# A nanobody against an SRPBCC domain-containing protein

The target, an SRPBCC domain-containing protein from Auriculariales: MSHVFTVQAKATIAAPAADVWPALLDFKTYSEWNPFVRSFIVTDASGGELEPGTLPSAGQKIVMRTNMPPTLTGPGSREVRCDITHFDHDAYRACWANNEFPSWFLRTERWSVLTQEELEDGTKQTVYETQEAFAGWGAYLVKWFVGTKVQQGFTAMANALKDRVEARPPVPAS

The starting nanobody, numbered sequentially rather than by an antibody scheme: QVQLQESGGGLVQAGGSLRLSCAASGSTFSPNYMGWYRQAPGKQREFVAISVLGITDYAGSVKGRFTISRDNAKNTVYLQMNSLEPEDTAVYYCNVWVPPYNYWGQGTQVTVSA

Predicted complex (target, then binder):
């Protein structure tokens, strides 16, 4: 319920949110650019593979692998399984929770959001924000032993998303 | 590096009992967190029991029938499973958490026949 600590990161990306969101959801390419989350697989509630092109939604599950410390090599040293609790493709908001442990011991909840801004010259940019709240008794162990490493991972991913999107040509509007 | 070896699985009739064991090696100290999870065919792995810092807890579906215990001198955790039901059929995995890493055994099959 109440959290012990949070970790957050953000990046300002010189692109409209409509260009950033597909890059964030392009899970199959994560091993190419994401030094923190090396793989990210969305499954149905039973763990079955989704059909290509299926958009993530609440009630689905995630299996991801992460590197600590972040690096572009290898498949990820940590496996993390989460439940998607919110995924709004119009508002560019997503939330998922790690419920693998009893909640009194450790529960985490991560949200990510894109907020589009219009500059004075009419160009658009996007603020990517992500935060993870850590609750339960085990959250003190996480904070004590690995809190800085988790922060490094979130920061590395935010910066890599920025670099990935800013290196791509804009998708033409039709 | 922690290595885990489960044993004690098998085939048992409904109403019967089994005791699973999991020995931890590759660490020079007893882990504070040891637990049991299970995965039935076609389902996600689910929590069964935890022993952490002298506290135990159980999934609601096994509470009162299963008991987790530890022998810290042997770095071994046990799961006593009584009044087994066909719905308990699964591969049972031992788990040790040493932040930020989860360590898992290879699993031991438990099959409960009607």

All structures and binding effects here are model predictions, which experiments might not reproduce.

## CDR2, CDR1 and CDR3 at the target's loop and strand

The Ile55Asp variant was predicted to perform worse than the starting design, the first baseline. Ile55, in the binder's CDR2, had rested against Trp104 in a target loop, which aspartate only grazed. A short, charged side chain is probably a poor partner for that broad ring.

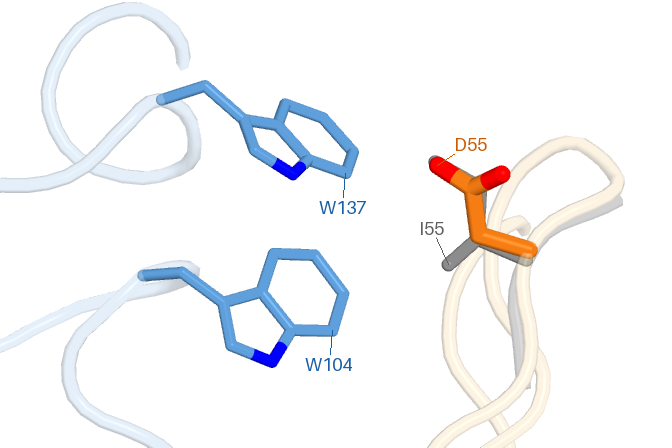
Ile55Asp beside target Trp104 and Trp137, with the old side chain gray, the new one orange and target residues blue. The close-ups each come from a single predicted structure, whose polar contacts are dashed; the text goes by what most predictions agree on, which may be fewer bonds.

Together, Tyr33Glu, Ile50Val and Tyr101His bound far worse than the baseline in the model, which could not place the variant reliably. Tyr33 (CDR1) had touched target Phe101 and Phe105, Ile50 (CDR2) target Pro102 and Phe105, and Tyr101 (CDR3) target Ser77 and Arg78. Burying glutamate among phenylalanines could be costly, but no single mutation could be blamed.

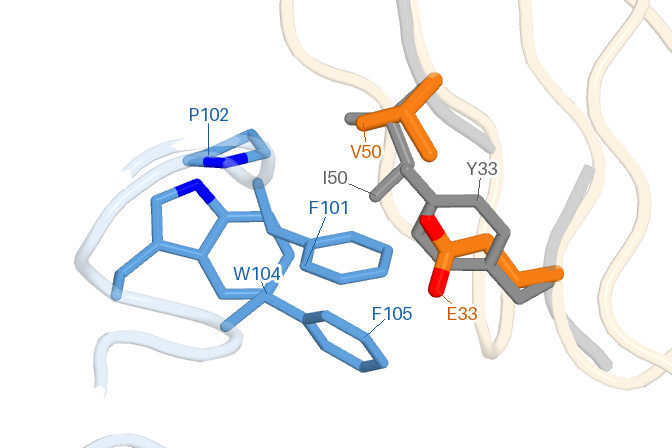
Tyr33Glu and Ile50Val, laid onto the earlier design's pose, with target Phe101, Pro102, Trp104 and Phe105.

According to the structural model, Tyr101Arg sharply decreased binding, and the binder's position became uncertain. The tyrosine had lain against target Ser77 and the strand residue Arg78, so a second positive charge there may have been repelled.

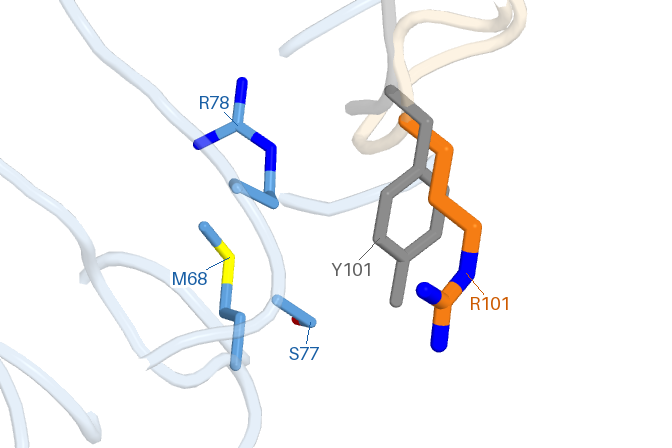
Tyr101Arg near target Met68, Ser77 and Arg78.

Predicted affinity fell steeply with Asp57Thr in CDR2. Aspartate had both touched and hydrogen-bonded to target Trp104, whereas threonine kept only the touch. That hydrogen bond, plausibly to the indole NH, appeared to matter greatly.

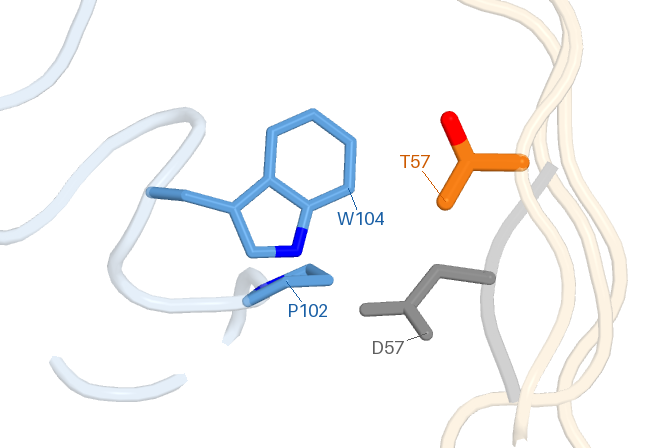
Asp57Thr with target Pro102 and Trp104.

Ile50Val alone was predicted to enhance affinity and became the baseline. The shorter valine lost target Phe105 and only brushed Pro102, while the binder's Leu53 lost its contact with target Trp137. These reduced contacts did not explain the gain.

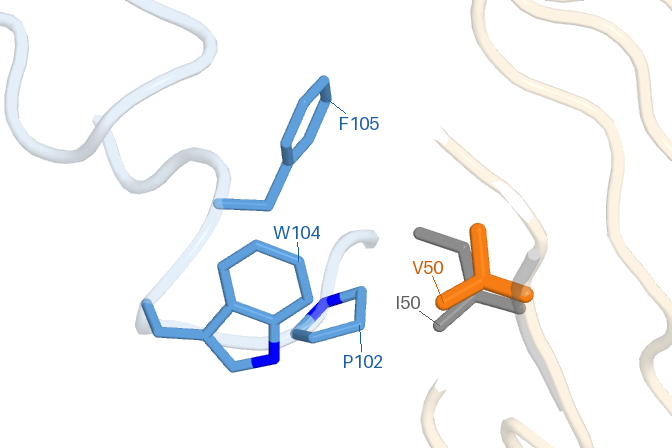
Ile50Val with target Pro102, Trp104 and Phe105.

With Tyr101Gly, the binder likely fell below this baseline. Removing the ring gave up target Ser77 and left only a faint contact with Arg78, apparently with nothing to compensate.

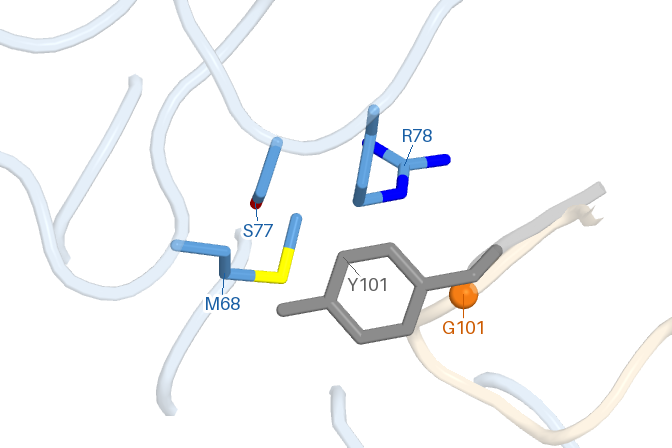
Tyr101Gly near target Met68, Ser77 and Arg78.

A variant combining Asn32Val, Tyr33Gly, Leu53Gly and Tyr101Trp performed far worse in the model, which found no dependable binding arrangement. Asn32 (CDR1) had only skimmed target Leu141 and Leu53 had no stable partner, but both tyrosines had made real contacts. Replacing them, or loosening the loops with glycines, could have been responsible.

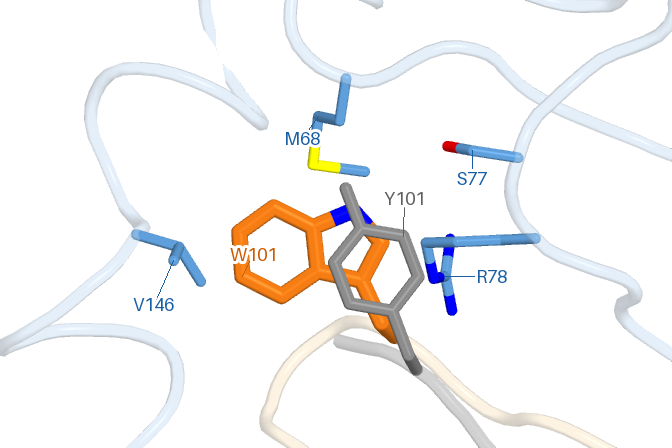
Tyr101Trp with target Met68, Ser77, Arg78 and Val146.

Tyr33Ala alone was also predicted to bind far worse, again without a trustworthy placement. In this baseline, alanine's methyl group apparently could not replace a ring lying against target Phe101 and Phe105.

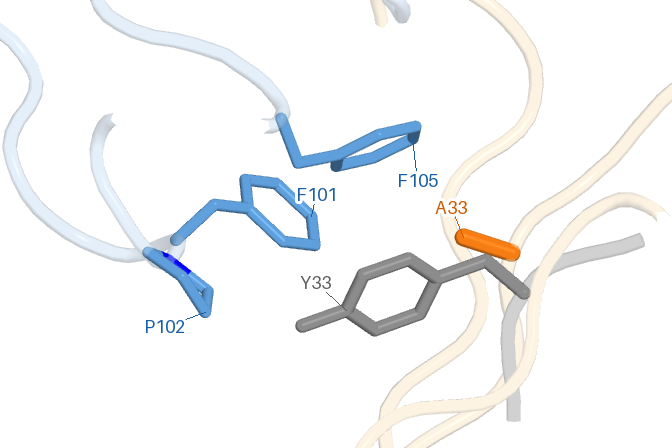
Tyr33Ala with target Phe101, Pro102 and Phe105.

## CDR1 and CDR3 along the target's helix and loop

According to the model, Asn32Val, Pro100Ile and Tyr101Gly together increased binding, and all were carried forward. Pro100 (CDR3) had touched target Met68, Arg78 and Val146, with a backbone hydrogen bond to Arg78; isoleucine kept only the helix residue Val146. Val32 and Gly101 made marginal contacts. Elsewhere, the binder's Phe29 gained target Phe145, Tyr33 gained Pro102, and Val52 gained Trp137, suggesting a shift toward nonpolar surfaces. Since Tyr101Gly had hurt alone, the benefit probably depended on one or both of its companions.

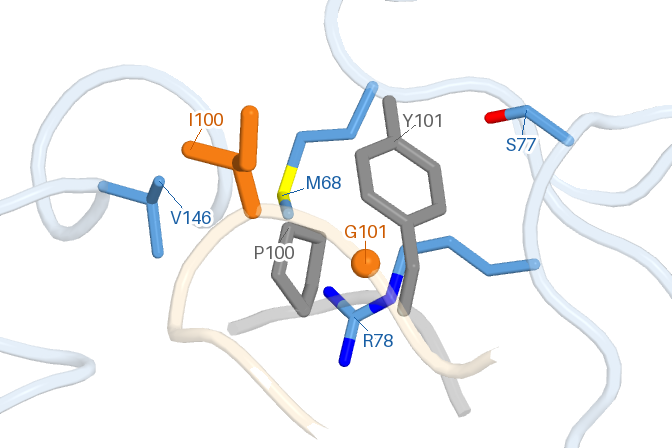
Pro100Ile and Tyr101Gly with target Met68, Ser77, Arg78 and Val146.

Predicted affinity dropped sharply for the variant carrying Tyr33Phe, Val52Glu, Ile55Tyr and Gly101Tyr, whose position on the target was unresolved. Val52 (CDR2) had nestled among target Trp104, Phe105 and Trp137, an unwelcoming place for a charge. Still, the lost hydroxyl at binder position 33 or added bulk at 55 and 101 could have contributed.

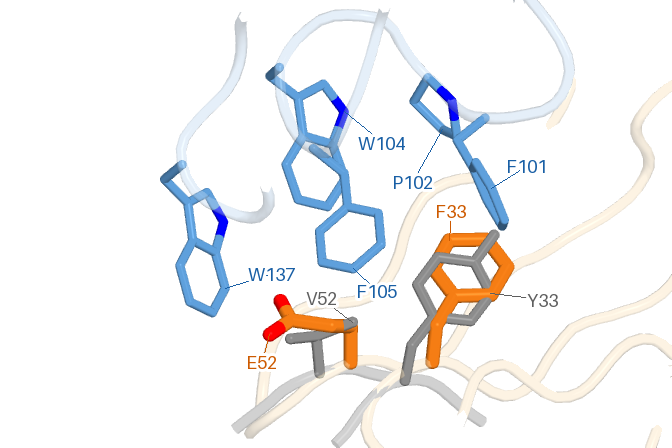
Tyr33Phe and Val52Glu with target Phe101, Pro102, Trp104, Phe105 and Trp137.

The combination of Phe29Trp, Tyr33Ala, Val50Ile and Leu53Asp was predicted to enhance affinity and became the baseline. Trp29 (CDR1) kept target Phe145, Ala33 retained only Phe105, and the restored Ile50 sat more firmly against Pro102. Asp53 gave up leucine's contact with target Trp137, while the binder's Trp97 gained Gly138.

In this design, Val32 lay against target Phe105, Trp137 and Leu141, and the backbone of Ile100 bonded to Arg78. Tyr33Ala, so damaging earlier, may have been tolerated because Val32 and Ile50 now covered nearby surface, although no mutation's share was isolated.

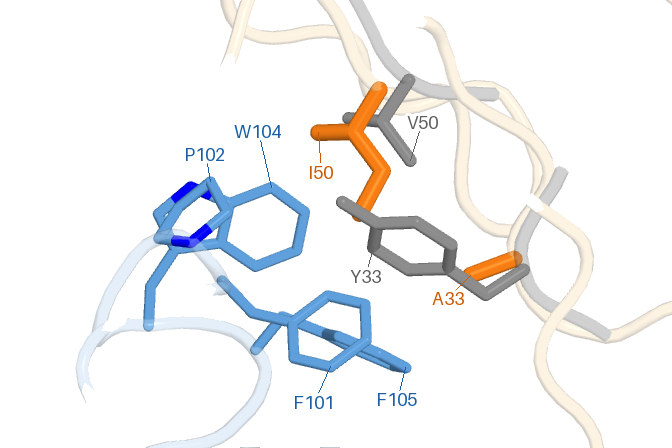
Tyr33Ala and Val50Ile with target Phe101, Pro102, Trp104 and Phe105.

With Trp97Val in CDR3, the binder likely ranked below the baseline. Tryptophan had spanned the target's loop (Phe101, Phe105, Leu106) and helix (Gly138, Leu141, Val142). Valine reached only the phenylalanines, and the binder's Pro99 also lost target Leu141. A large ring seemed necessary to bridge the two surfaces.

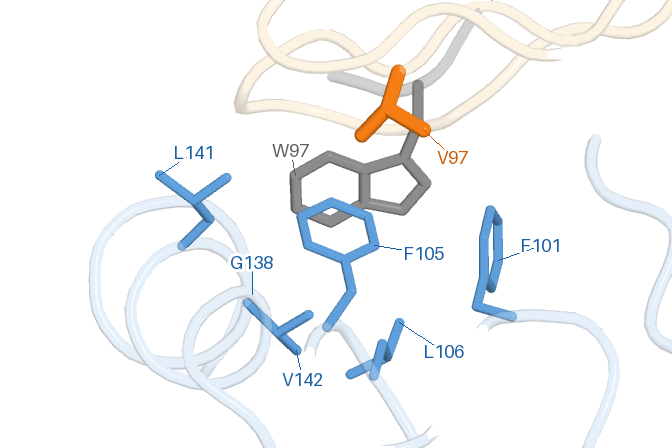
Trp97Val with target Phe101, Phe105, Leu106, Gly138, Leu141 and Val142.

The variant with Val32Leu, Ile55Leu and Gly101Ala was computed to perform far worse. Leu32 kept target Trp137 and Leu141 but lost Phe105, while Leu55 still met Trp104 and Ala101 still grazed Arg78. So small a change in contacts hardly explained the drop; altered side-chain branching or the loss of glycine's flexibility may have mattered.

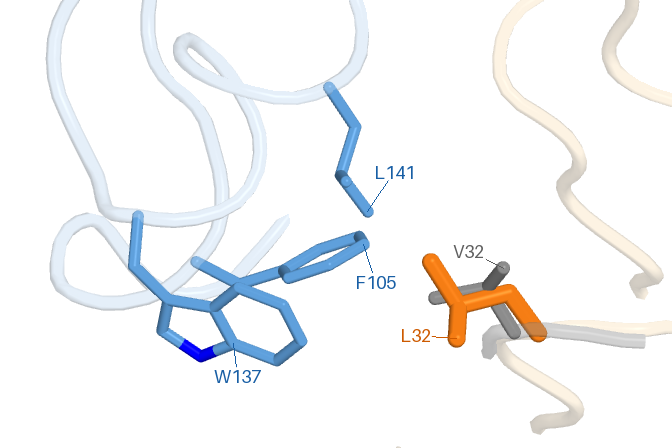
Val32Leu with target Phe105, Trp137 and Leu141.

Trp29Phe, Val98Ile, Pro99Leu and Ile100Pro together bound far worse than the baseline in the model. Phe29 had no lasting contact with target Phe145, Ile98 merely brushed it, and Leu99 kept it but lost Leu141. Pro100 lost the backbone bond to target Arg78 and most of the contact with Val146, and Trp97 lost Gly138. Moving the proline may have reshaped CDR3, loosening the helix contacts more than new ones (binder Tyr37 with target Phe101, Ile50 with Trp104) could offset.

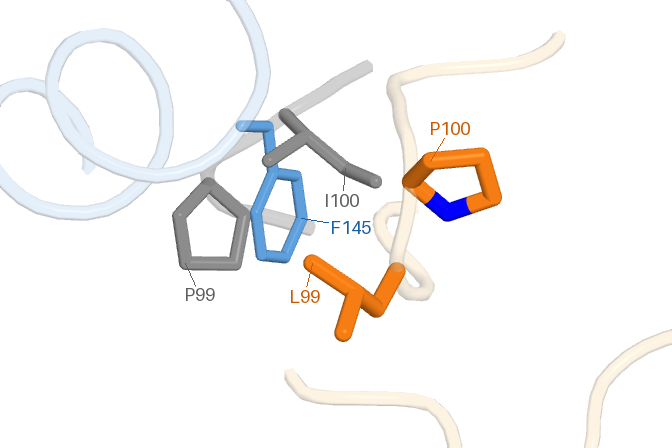
Pro99Leu and Ile100Pro near target Phe145, with the old binder laid onto the new pose.

According to the model, Val32Ile, Ile50Ser, Val52Ile and Pro99Asn greatly decreased binding and left no reliable placement. Both valines had sat against target Phe105 and Trp137, where isoleucines might be crowded. Serine and asparagine also put polar groups where Ile50 had met target Pro102 and Pro99 had met Leu141 and Phe145. These effects could not be separated.

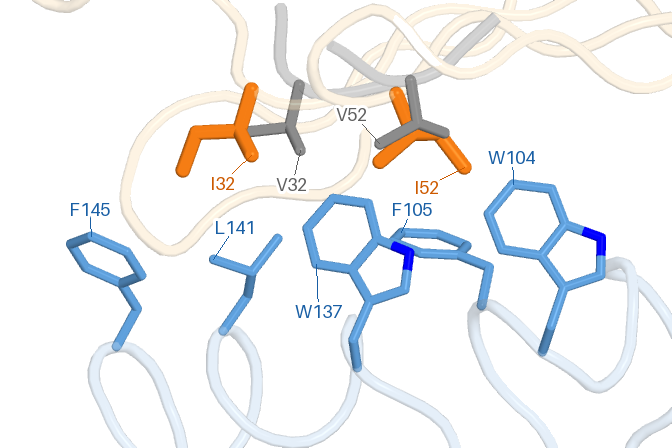
Val52Ile and Val32Ile with target Trp104, Phe105, Trp137, Leu141 and Phe145.

Predicted affinity went down with Asn95Ala, at the base of CDR3. Asparagine had only lightly touched target Phe101, and alanine made no persistent contact. That small loss explained little, though asparagine may also have supported the loop's shape.

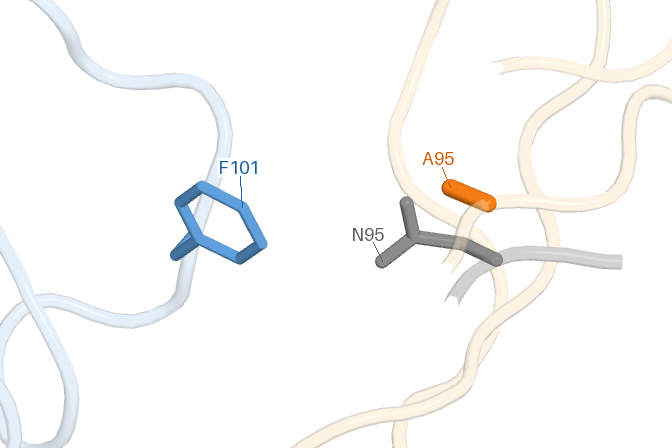
Asn95Ala beside target Phe101.

## The whole interface

The best design carried Phe29Trp, Asn32Val, Tyr33Ala, Leu53Asp, Pro100Ile and Tyr101Gly, and was predicted to bind far better than the start, with a confidently modelled interface: QVQLQESGGGLVQAGGSLRLSCAASGSTWSPVAMGWYRQAPGKQREFVAISVDGITDYAGSVKGRFTISRDNAKNTVYLQMNSLEPEDTAVYYCNVWVPIGNYWGQGTQVTVSA

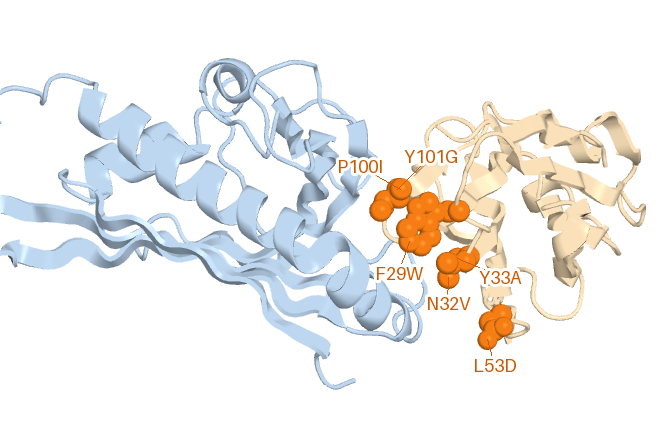
The final complex, with the target pale blue, the binder pale orange and side chains that differ from the start as orange spheres.

The predictions favored nonpolar coverage of the target's loop at Phe101–Leu106 and helix at Trp137–Val146. On the binder, that meant a large aromatic at 97 bridging both, compact valines at 32 and 52, and a hydrophobic residue at 55 against target Trp104. Trp29, Pro99 and Ile100 lined the helix, although their support, like that for the valines, came from combined mutations.

Among polar residues, the predictions favored the binder's Asp57, hydrogen-bonded to target Trp104, and Asn95. The framework contacts were never varied: binder Tyr37 bonded to the backbone of target Glu100, Arg45 formed a salt bridge with Glu79, Phe47 touched Pro102, and Gln44 met Ser46, Gly47 and Lys61.

The model disfavored shrinking Trp97, losing the Asp57 bond, and placing aspartate at binder position 55 or arginine at 101. Charges at 33 and 52 were also suspect, though never tested alone. Positions 33, 50 and 101 depended on context: Ala33 and Gly101 each hurt alone yet belonged to the best design, so they were favored only alongside other changes.